Student: The target is an ABM domain-containing protein from Gammaproteobacteria.

Target sequence: MIHLIAEIKAASGCEAALEALLKGLLEPTREENGCCQYELFADQQIPGLYIMQEIWCSQETLDQHLVSEHFNHFKLESDRLELVEYVQLRPMNFIG

Starting nanobody, numbered sequentially along its chain: EVQLVESGGGVVQPGGSLRLSCAASGFTSDIYIGYWYRQAAGIERELIASITSSGTANYVDSVKGRFTISRDNSENTMYLQMNSLRAEDTGLYYCAKLVMEPNPGGTYRLLNTYWGQGTLVTVSS

Backbone model:
């Protein structure tokens, strides 16, 4: 099991566009065989700050997500439109 | 600084072969996923092949059995062997790499994508 917390920060003025793209990832990603959890959160105080809480069955299943059509569409569009200030990954150990 | 430079493009007849190279320089971080994309005139850039850090290759249906992605053990250069080329393979070919980088002043890693400038492949008789 791979447990990830991804923090995604929108570039200034790009909050709504980034949110729409992130929401578009949800259903296709949840349908992947190796996706155990994929949930999107918006910070209550910081506009454009998002958390994706992810659980993948294995490194191989996470790798397949990163080469999927829906992830690739997200990367191409977010890069083309310069929507993202940063993506910060925090791998986690499950302890309870 | 990280730079990706594609080479090996050119003009070839249908049924011919080309080998594209993606030379990487300035790498100080782990390379996570390597990609090849192509873009035909008037069409969105499309992912055609990828290779994971473990060496697992993936392809879209239109190139399966004709194209092979690979890399050397140093991970400085990634390749795309293109066989049985068709007119519809004409386009600008880009390499890209997904990299996990140290976050200055932070404890977590940044996930960044780097792009090459592209190399032109023309398949015509």
């Amino acid at each position: 099991m791979i447990h990830l917390i991804a923090e995604i920060k929108a570039a200034s003025g790009c909050e709504a566009a980034l949110e729409a793209l992130l929401k578009g990832l949800l259903e296709p990603t949840r349908e992947e065989n190796g996706c155990c959890q994929y949930e999107l959160f918006a910070d209550q105080q910081i506009p454009g700050l998002y958390i994706m809480q992810e659980i993948w069955c294995s490194q191989e299943t996470l790798d397949q997500h990163l080469v999927s059509e829906h992830f690739n569409h997200f990367k191409l569009e977010s890069d083309r439109l310069e929507l993202v200030e940063y993506v910060q990954l925090r791998p986690m150990n499950f302890i309870g | 600084e990280v730079q990706l430079v594609e080479s090996g493009g050119g003009v070839v007849q249908p049924g011919g072969s080309l080998r594209l190279s993606c030379a990487a320089s300035g790498f100080t971080s782990d390379i996570y996923i390597g990609y090849w994309y192509r873009q035909a005139a008037g069409i969105e850039r499309e992912l055609i092949a990828s290779i994971t850090s473990s060496g697992t290759a993936n392809y879209v249906d239109s190139v399966k059995g004709r194209f092979t992605i690979s890399r050397d053990n140093s991970e400085n250069t990634m390749y795309l062997q293109m066989n049985s080329l068709r007119a519809e393979d004409t386009g600008l070919y880009y390499c890209a790499k997904l990299v996990m980088e140290p976050n200055p002043g932070g404890t977590y890693r940044l996930l960044n994508t780097y792009w090459g400038q592209g190399t032109l492949v023309t398949v015509s008789s």

Every structure and binding effect discussed here is predicted by computation, not measured.

What do the binder substitutions T56I, T107S and N112P do in the first trial?

Tutor: The design is predicted to bind more tightly and becomes the running best. In CDR2, I56 rests against the target's E60, whereas threonine only grazed Q64. In CDR3, two previously idle positions reach the target: S107 hydrogen-bonds to Q88 and lies against R90, and P112 brushes K75 and D79. The whole pose also shifts, so no single substitution can take the credit.

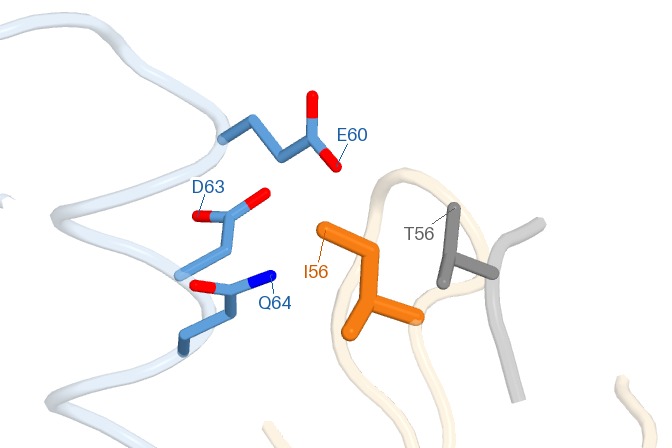
T56I beside target E60, D63 and Q64, with the old side chain gray, the new one orange and target residues blue. In every panel, a dashed line is a polar contact in that particular model; the text follows the consensus of the predictions, so the two can differ.

Student: What about adding I33M, N103W and Y108H?

Tutor: That version is predicted to bind more weakly. M33 in CDR1 extends from target L66 to D63 and V67, and W103 presses closer to target Q88. H108 keeps the backbone hydrogen bond with target L89 but gives up tyrosine's contact with P91, a loss that may outweigh the added packing.

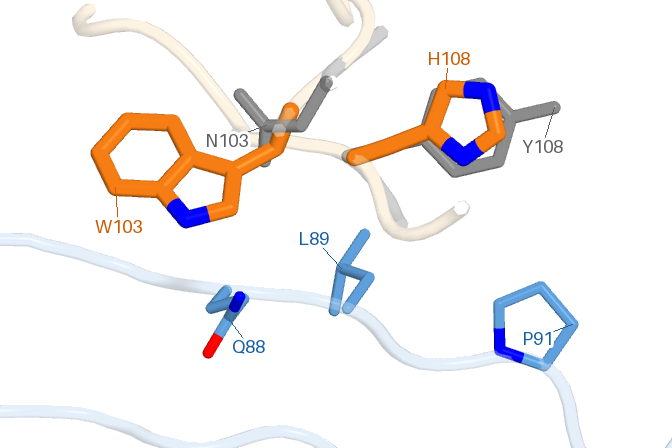
Y108H and N103W with target Q88, L89 and P91.

Student: Back on the running best, how do N58I and L98Y fare?

Tutor: With these, the nanobody is predicted to bind far more weakly. I58 still touches target V67 but cannot hydrogen-bond to its backbone as asparagine does. Y98 meets the same target residues as leucine, F71 and K75, so its bulk brings no new partner.

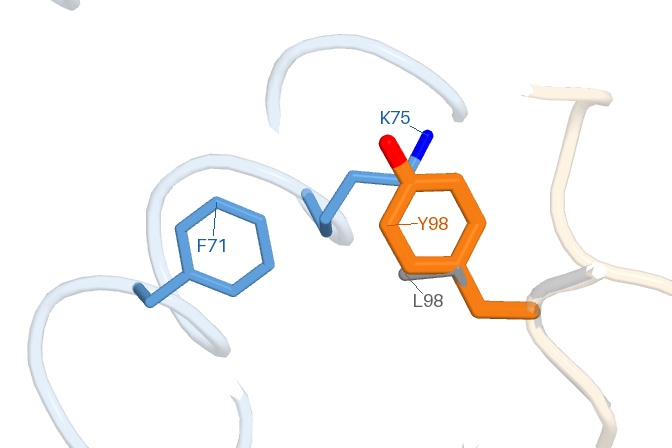
L98Y beside target F71 and K75.

Student: And T52L, R109K and L110I?

Tutor: This design is predicted to bind more weakly. L52 adds contacts with target L66 and V67, but nearby the binder's S54 and I56 lose their hold on D63 and E60. K109, like the arginine, hardly reaches the target. I110 retains the backbone bond to target V87 but loses K75, perhaps because isoleucine branches closer to the backbone.

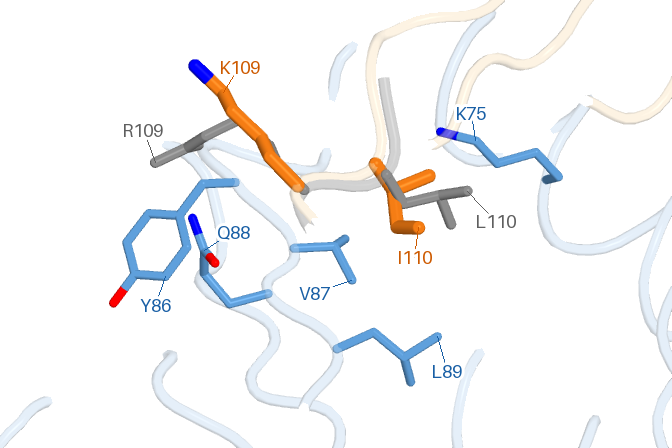
L110I and R109K with target K75 and Y86 through L89.

Student: What happens with S50V and L111V?

Tutor: Predicted binding is much weaker. V50 sits against target V67 just as serine does, while V111 loses the hydrogen bond from its backbone to target K75. Binder S107 also lets go of Q88, suggesting that the CDR3 loop sits differently.

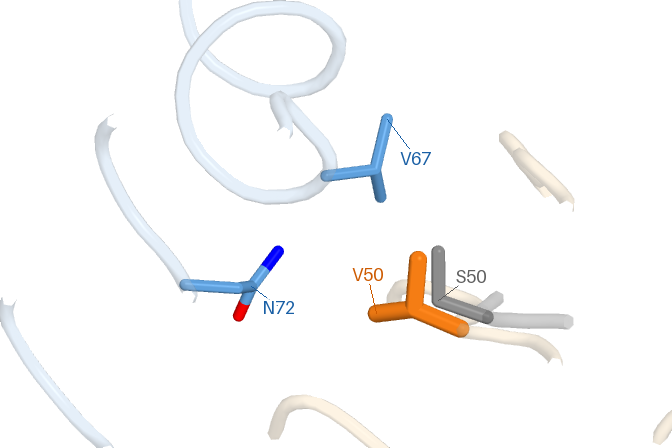
S50V near target V67 and N72.

Student: How does the trial of T52F, I56H and P112H turn out?

Tutor: The result is predicted to bind far more weakly. F52 reaches target V67 as well as D63, but H56 loses E60 and H112 makes no lasting contact. The bond from binder S54 to D63 goes too. Two rings may be more than this part of CDR2 can accommodate.

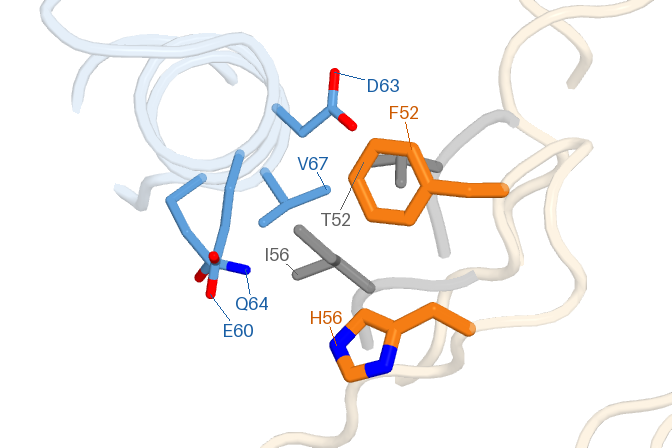
T52F and I56H with target E60, D63, Q64 and V67.

Student: What of S50G, Y108T and L110Y?

Tutor: This combination is predicted to bind much more weakly. Without a side chain, G50 only skims target V67, and T108 no longer covers P91. Y110 touches target L89 but loses both K75 and the backbone bond with V87, which probably loosens the pairing of CDR3 with the target's strand.

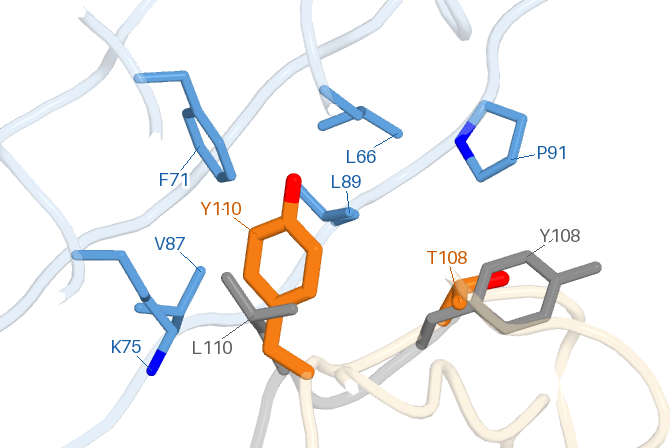
L110Y and Y108T with target F71, K75, V87, L89 and P91.

Student: Suppose the substitutions are S50R, L98I and S107W.

Tutor: Then the nanobody is predicted to bind far more weakly. R50 gains a hydrogen bond to the backbone of target V67. W107 spreads over target E7, Q88, L89 and R90 but forfeits serine's bond to Q88, and I98 loses F71. The binder's L47 and I56 also lose packing, so the larger side chains may gain locally at the expense of the overall fit.

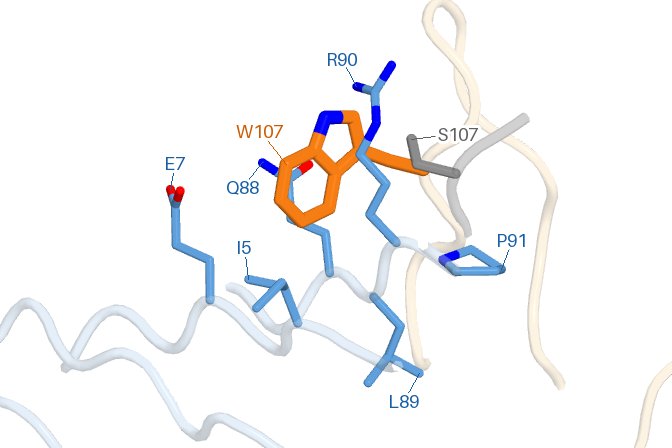
S107W among target E7, Q88, L89 and R90.

Student: What do N58V and Y108R do?

Tutor: They weaken predicted binding. V58 stays against target V67 without the hydrogen bond, and R108 keeps its backbone pairing with target L89 without touching P91. Each loses the interaction particular to its original side chain, and either could account for the decline.

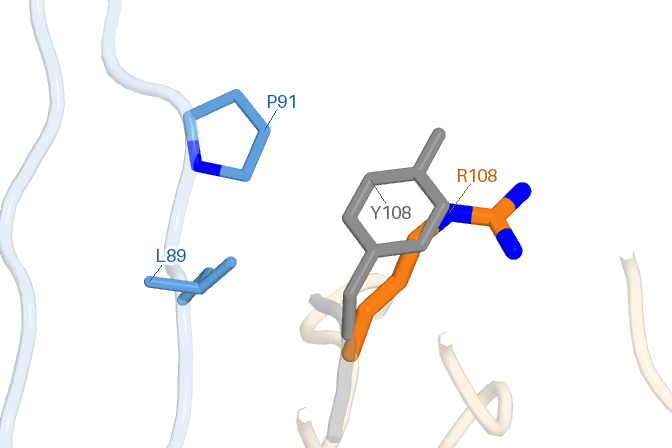
Y108R beside target L89 and P91.

Student: And Y108V, R109Y and T113K, all in CDR3?

Tutor: That design is predicted to bind far more weakly, and its placement is too uncertain for its contacts to be read. In the running best, Y108 lies against target P91 and T113 hydrogen-bonds to D79. Disturbing those could matter, but that remains a guess.

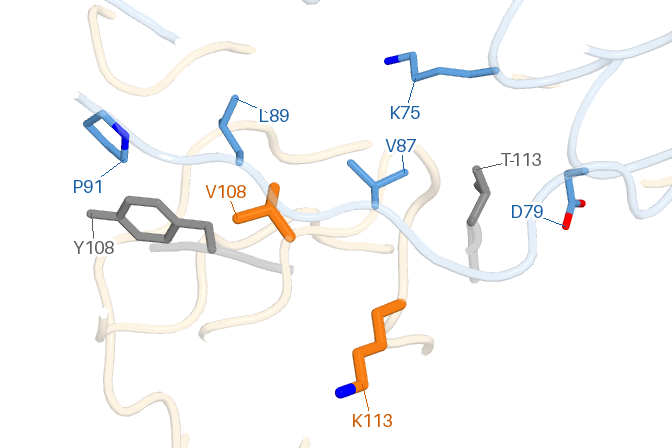
Y108V and T113K with target K75, D79, L89 and P91.

Student: How about T52L, M100L and P112D?

Tutor: Much weaker binding is predicted. D112 puts a negative charge near the target's D79, where repulsion is likely. L100 keeps target L89 but loses methionine's contact with L66. L52 again broadens its own contacts while binder S54 and I56 lose theirs with D63 and E60.

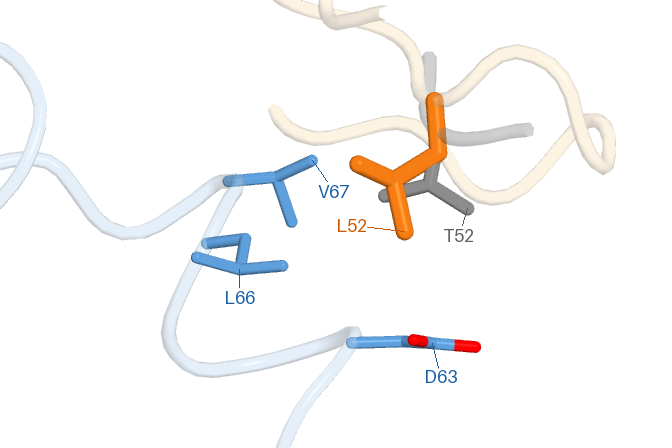
T52L against target D63, L66 and V67.

Student: What comes of G105D, L110M and T113I?

Tutor: This design is predicted to bind more tightly and takes over as the running best. D105 forms a salt bridge with target R90, where glycine offered no lasting contact. Flexible M110 preserves leucine's interactions with target K75 and V87 and also reaches hydrophobic F71 and L89, spanning helix and strand. I113 trades a side-chain hydrogen bond to target D79 for packing against K75, while its backbone still bonds to D79. All three are plausible contributors.

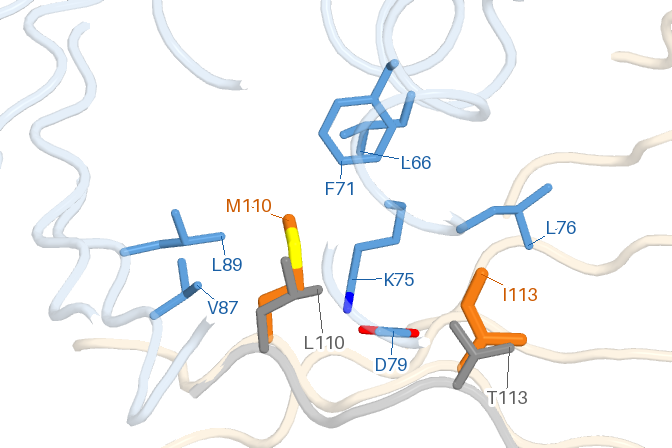
L110M and T113I with target F71, K75, D79, V87 and L89.

Student: From there, what do T52V and L111M do?

Tutor: The nanobody is predicted to bind more tightly again, so both are carried forward. Their own contacts do not explain why: V52 rests on target D63 as threonine did, and M111 keeps the backbone bond to K75. Elsewhere, binder Y35 settles against target N72 and takes over hydrogen bonding to it from the framework's Y37.

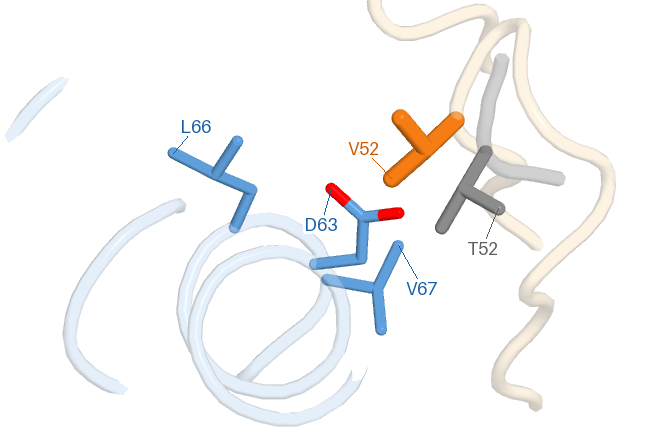
T52V near target D63, L66 and V67.

Student: What about D105S, M111G and I113T?

Tutor: Together they make predicted binding far weaker. S105 loses the salt bridge with target R90, and T113 hydrogen-bonds to D79 but no longer lies against K75. G111 keeps its backbone bond, though glycine may make the loop floppier. The binder's L98 and M110 both come away from target F71.

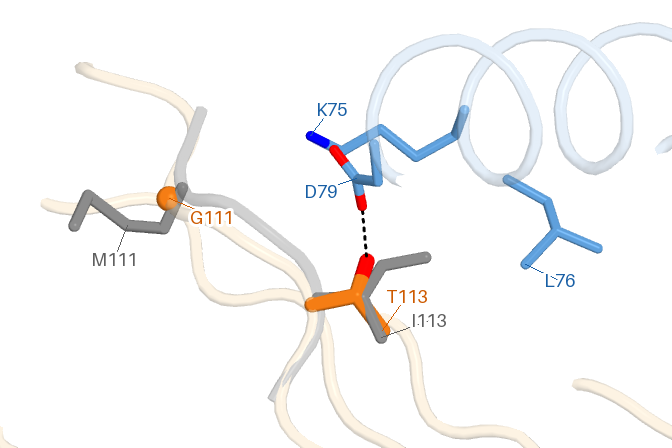
I113T and M111G with target K75, L76 and D79.

Student: How do S50I, I56T and M111F compare with the running best?

Tutor: The variant is predicted to bind more weakly. I50 and F111 keep the same target partners, V67 and K75. T56 holds target D63 and picks up V67 but leaves E60 and Q64, whose side-chain carbons may suit isoleucine better. Binder L47 and L98 also lose touch with N72 and F71.

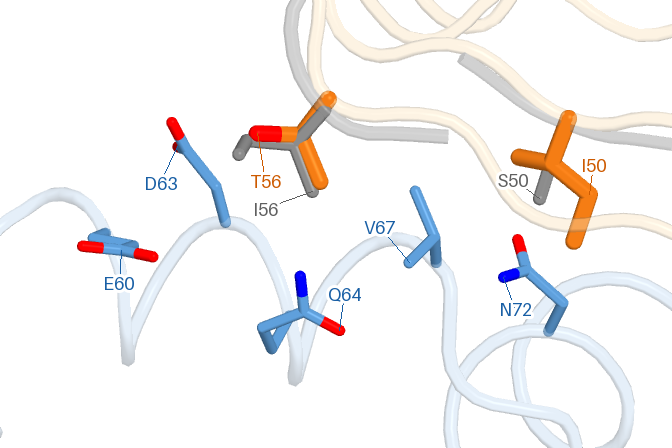
I56T and S50I with target E60, D63, Q64 and V67.

Student: And a trial of I33V, S107Y and I113E?

Tutor: That design is predicted to bind much more weakly. The shorter V33 scarcely reaches target L66, and Y107 keeps R90 but loses Q88. E113 makes a salt bridge with target K75, yet it also lies near the acidic D79, so repulsion may offset the attraction.

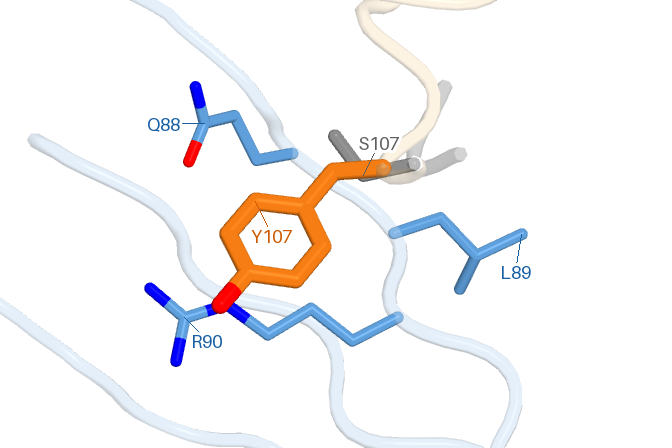
S107Y beside target Q88, L89 and R90.

Student: What happens with I51T, R109N and I113T?

Tutor: Binding is predicted to be weaker. Binder positions 51 and 109 stay at the fringe of the interface. T113 once more keeps a hydrogen bond to target D79 while giving up the packing against K75, and the binder's Y35 and L98 disengage from N72 and F71.

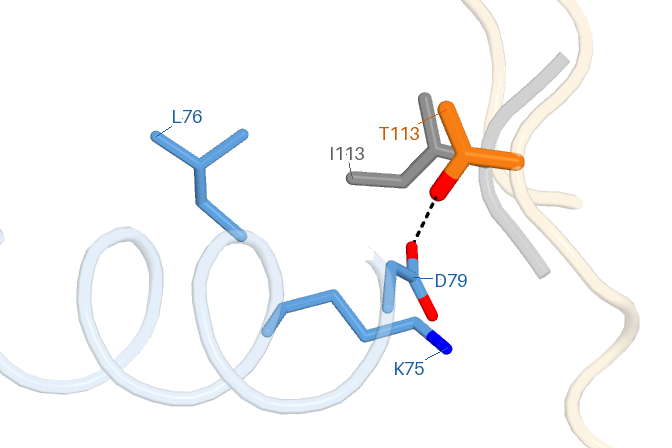
I113T near target K75, L76 and D79.

Student: What do I33M and I113N give?

Tutor: A nanobody predicted to bind far more weakly. M33 adds target V67 to its contact with L66. N113 keeps the backbone bond to target D79 but replaces packing against K75 with a hydrogen bond. A nonpolar side chain along the lysine's carbon stem may be worth more than a polar bond competing with water, though no trial changes position 113 alone.

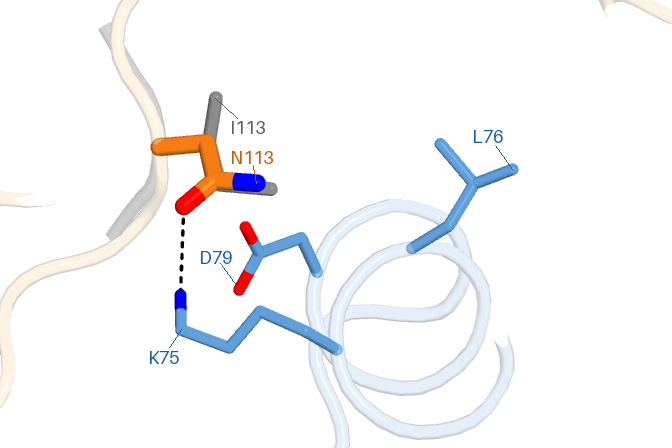
I113N near target K75, L76 and D79.

Student: Which design is best overall?

Tutor: The one carrying T52V, T56I, G105D, T107S, L110M, L111M, N112P and T113I. It is predicted to bind far more tightly than the starting nanobody, with a confidently modelled interface.

Its sequence: EVQLVESGGGVVQPGGSLRLSCAASGFTSDIYIGYWYRQAAGIERELIASIVSSGIANYVDSVKGRFTISRDNSENTMYLQMNSLRAEDTGLYYCAKLVMEPNPDGSYRMMPIYWGQGTLVTVSS

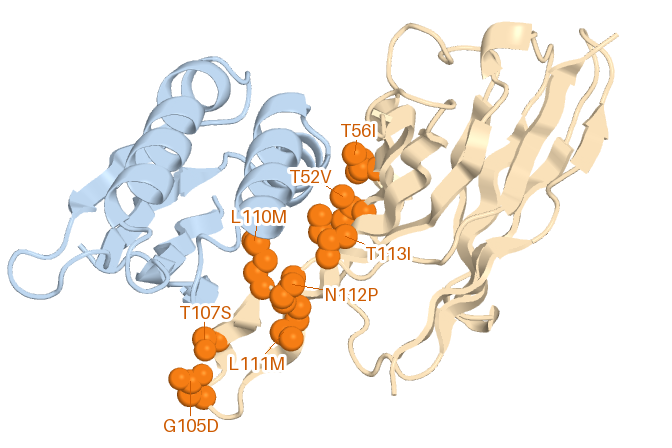
The final complex, with the target pale blue, the binder pale orange and side chains that differ from the start as orange spheres.

Student: So what does this target want from a binder?

Tutor: The substitutions come in groups, so preferences at single positions are inferences. The predictions favor a CDR3 that pairs with the target's strand, through backbone bonds from Y108 to L89 and from M110 to V87. Alongside, they favor an acid at binder position 105 for target R90, a small hydroxyl side chain at 107 for Q88, and tyrosine at 108 for P91. The target's F71 and K75 appear to suit nonaromatic hydrophobic partners, supplied by L98 and M110, with I113 also against K75.

In CDR2, the predictions favor serine at 50, compact valine at 52 and isoleucine at 56 along the target helix from E60 to V67, with hydrogen bonds from S54 to target D63 and from N58 to the backbone of V67. The binder's I33 covers target L66, Y35 and L47 meet N72, and the aromatic Y37 and W115 cover L76.

They disfavor designs with bulk at binder positions 52 or 107, an acid near target D79, a polar residue at 113, or broken backbone bonds in CDR3. Extra contacts from a larger side chain often fail to improve predicted binding when neighbouring residues lose theirs.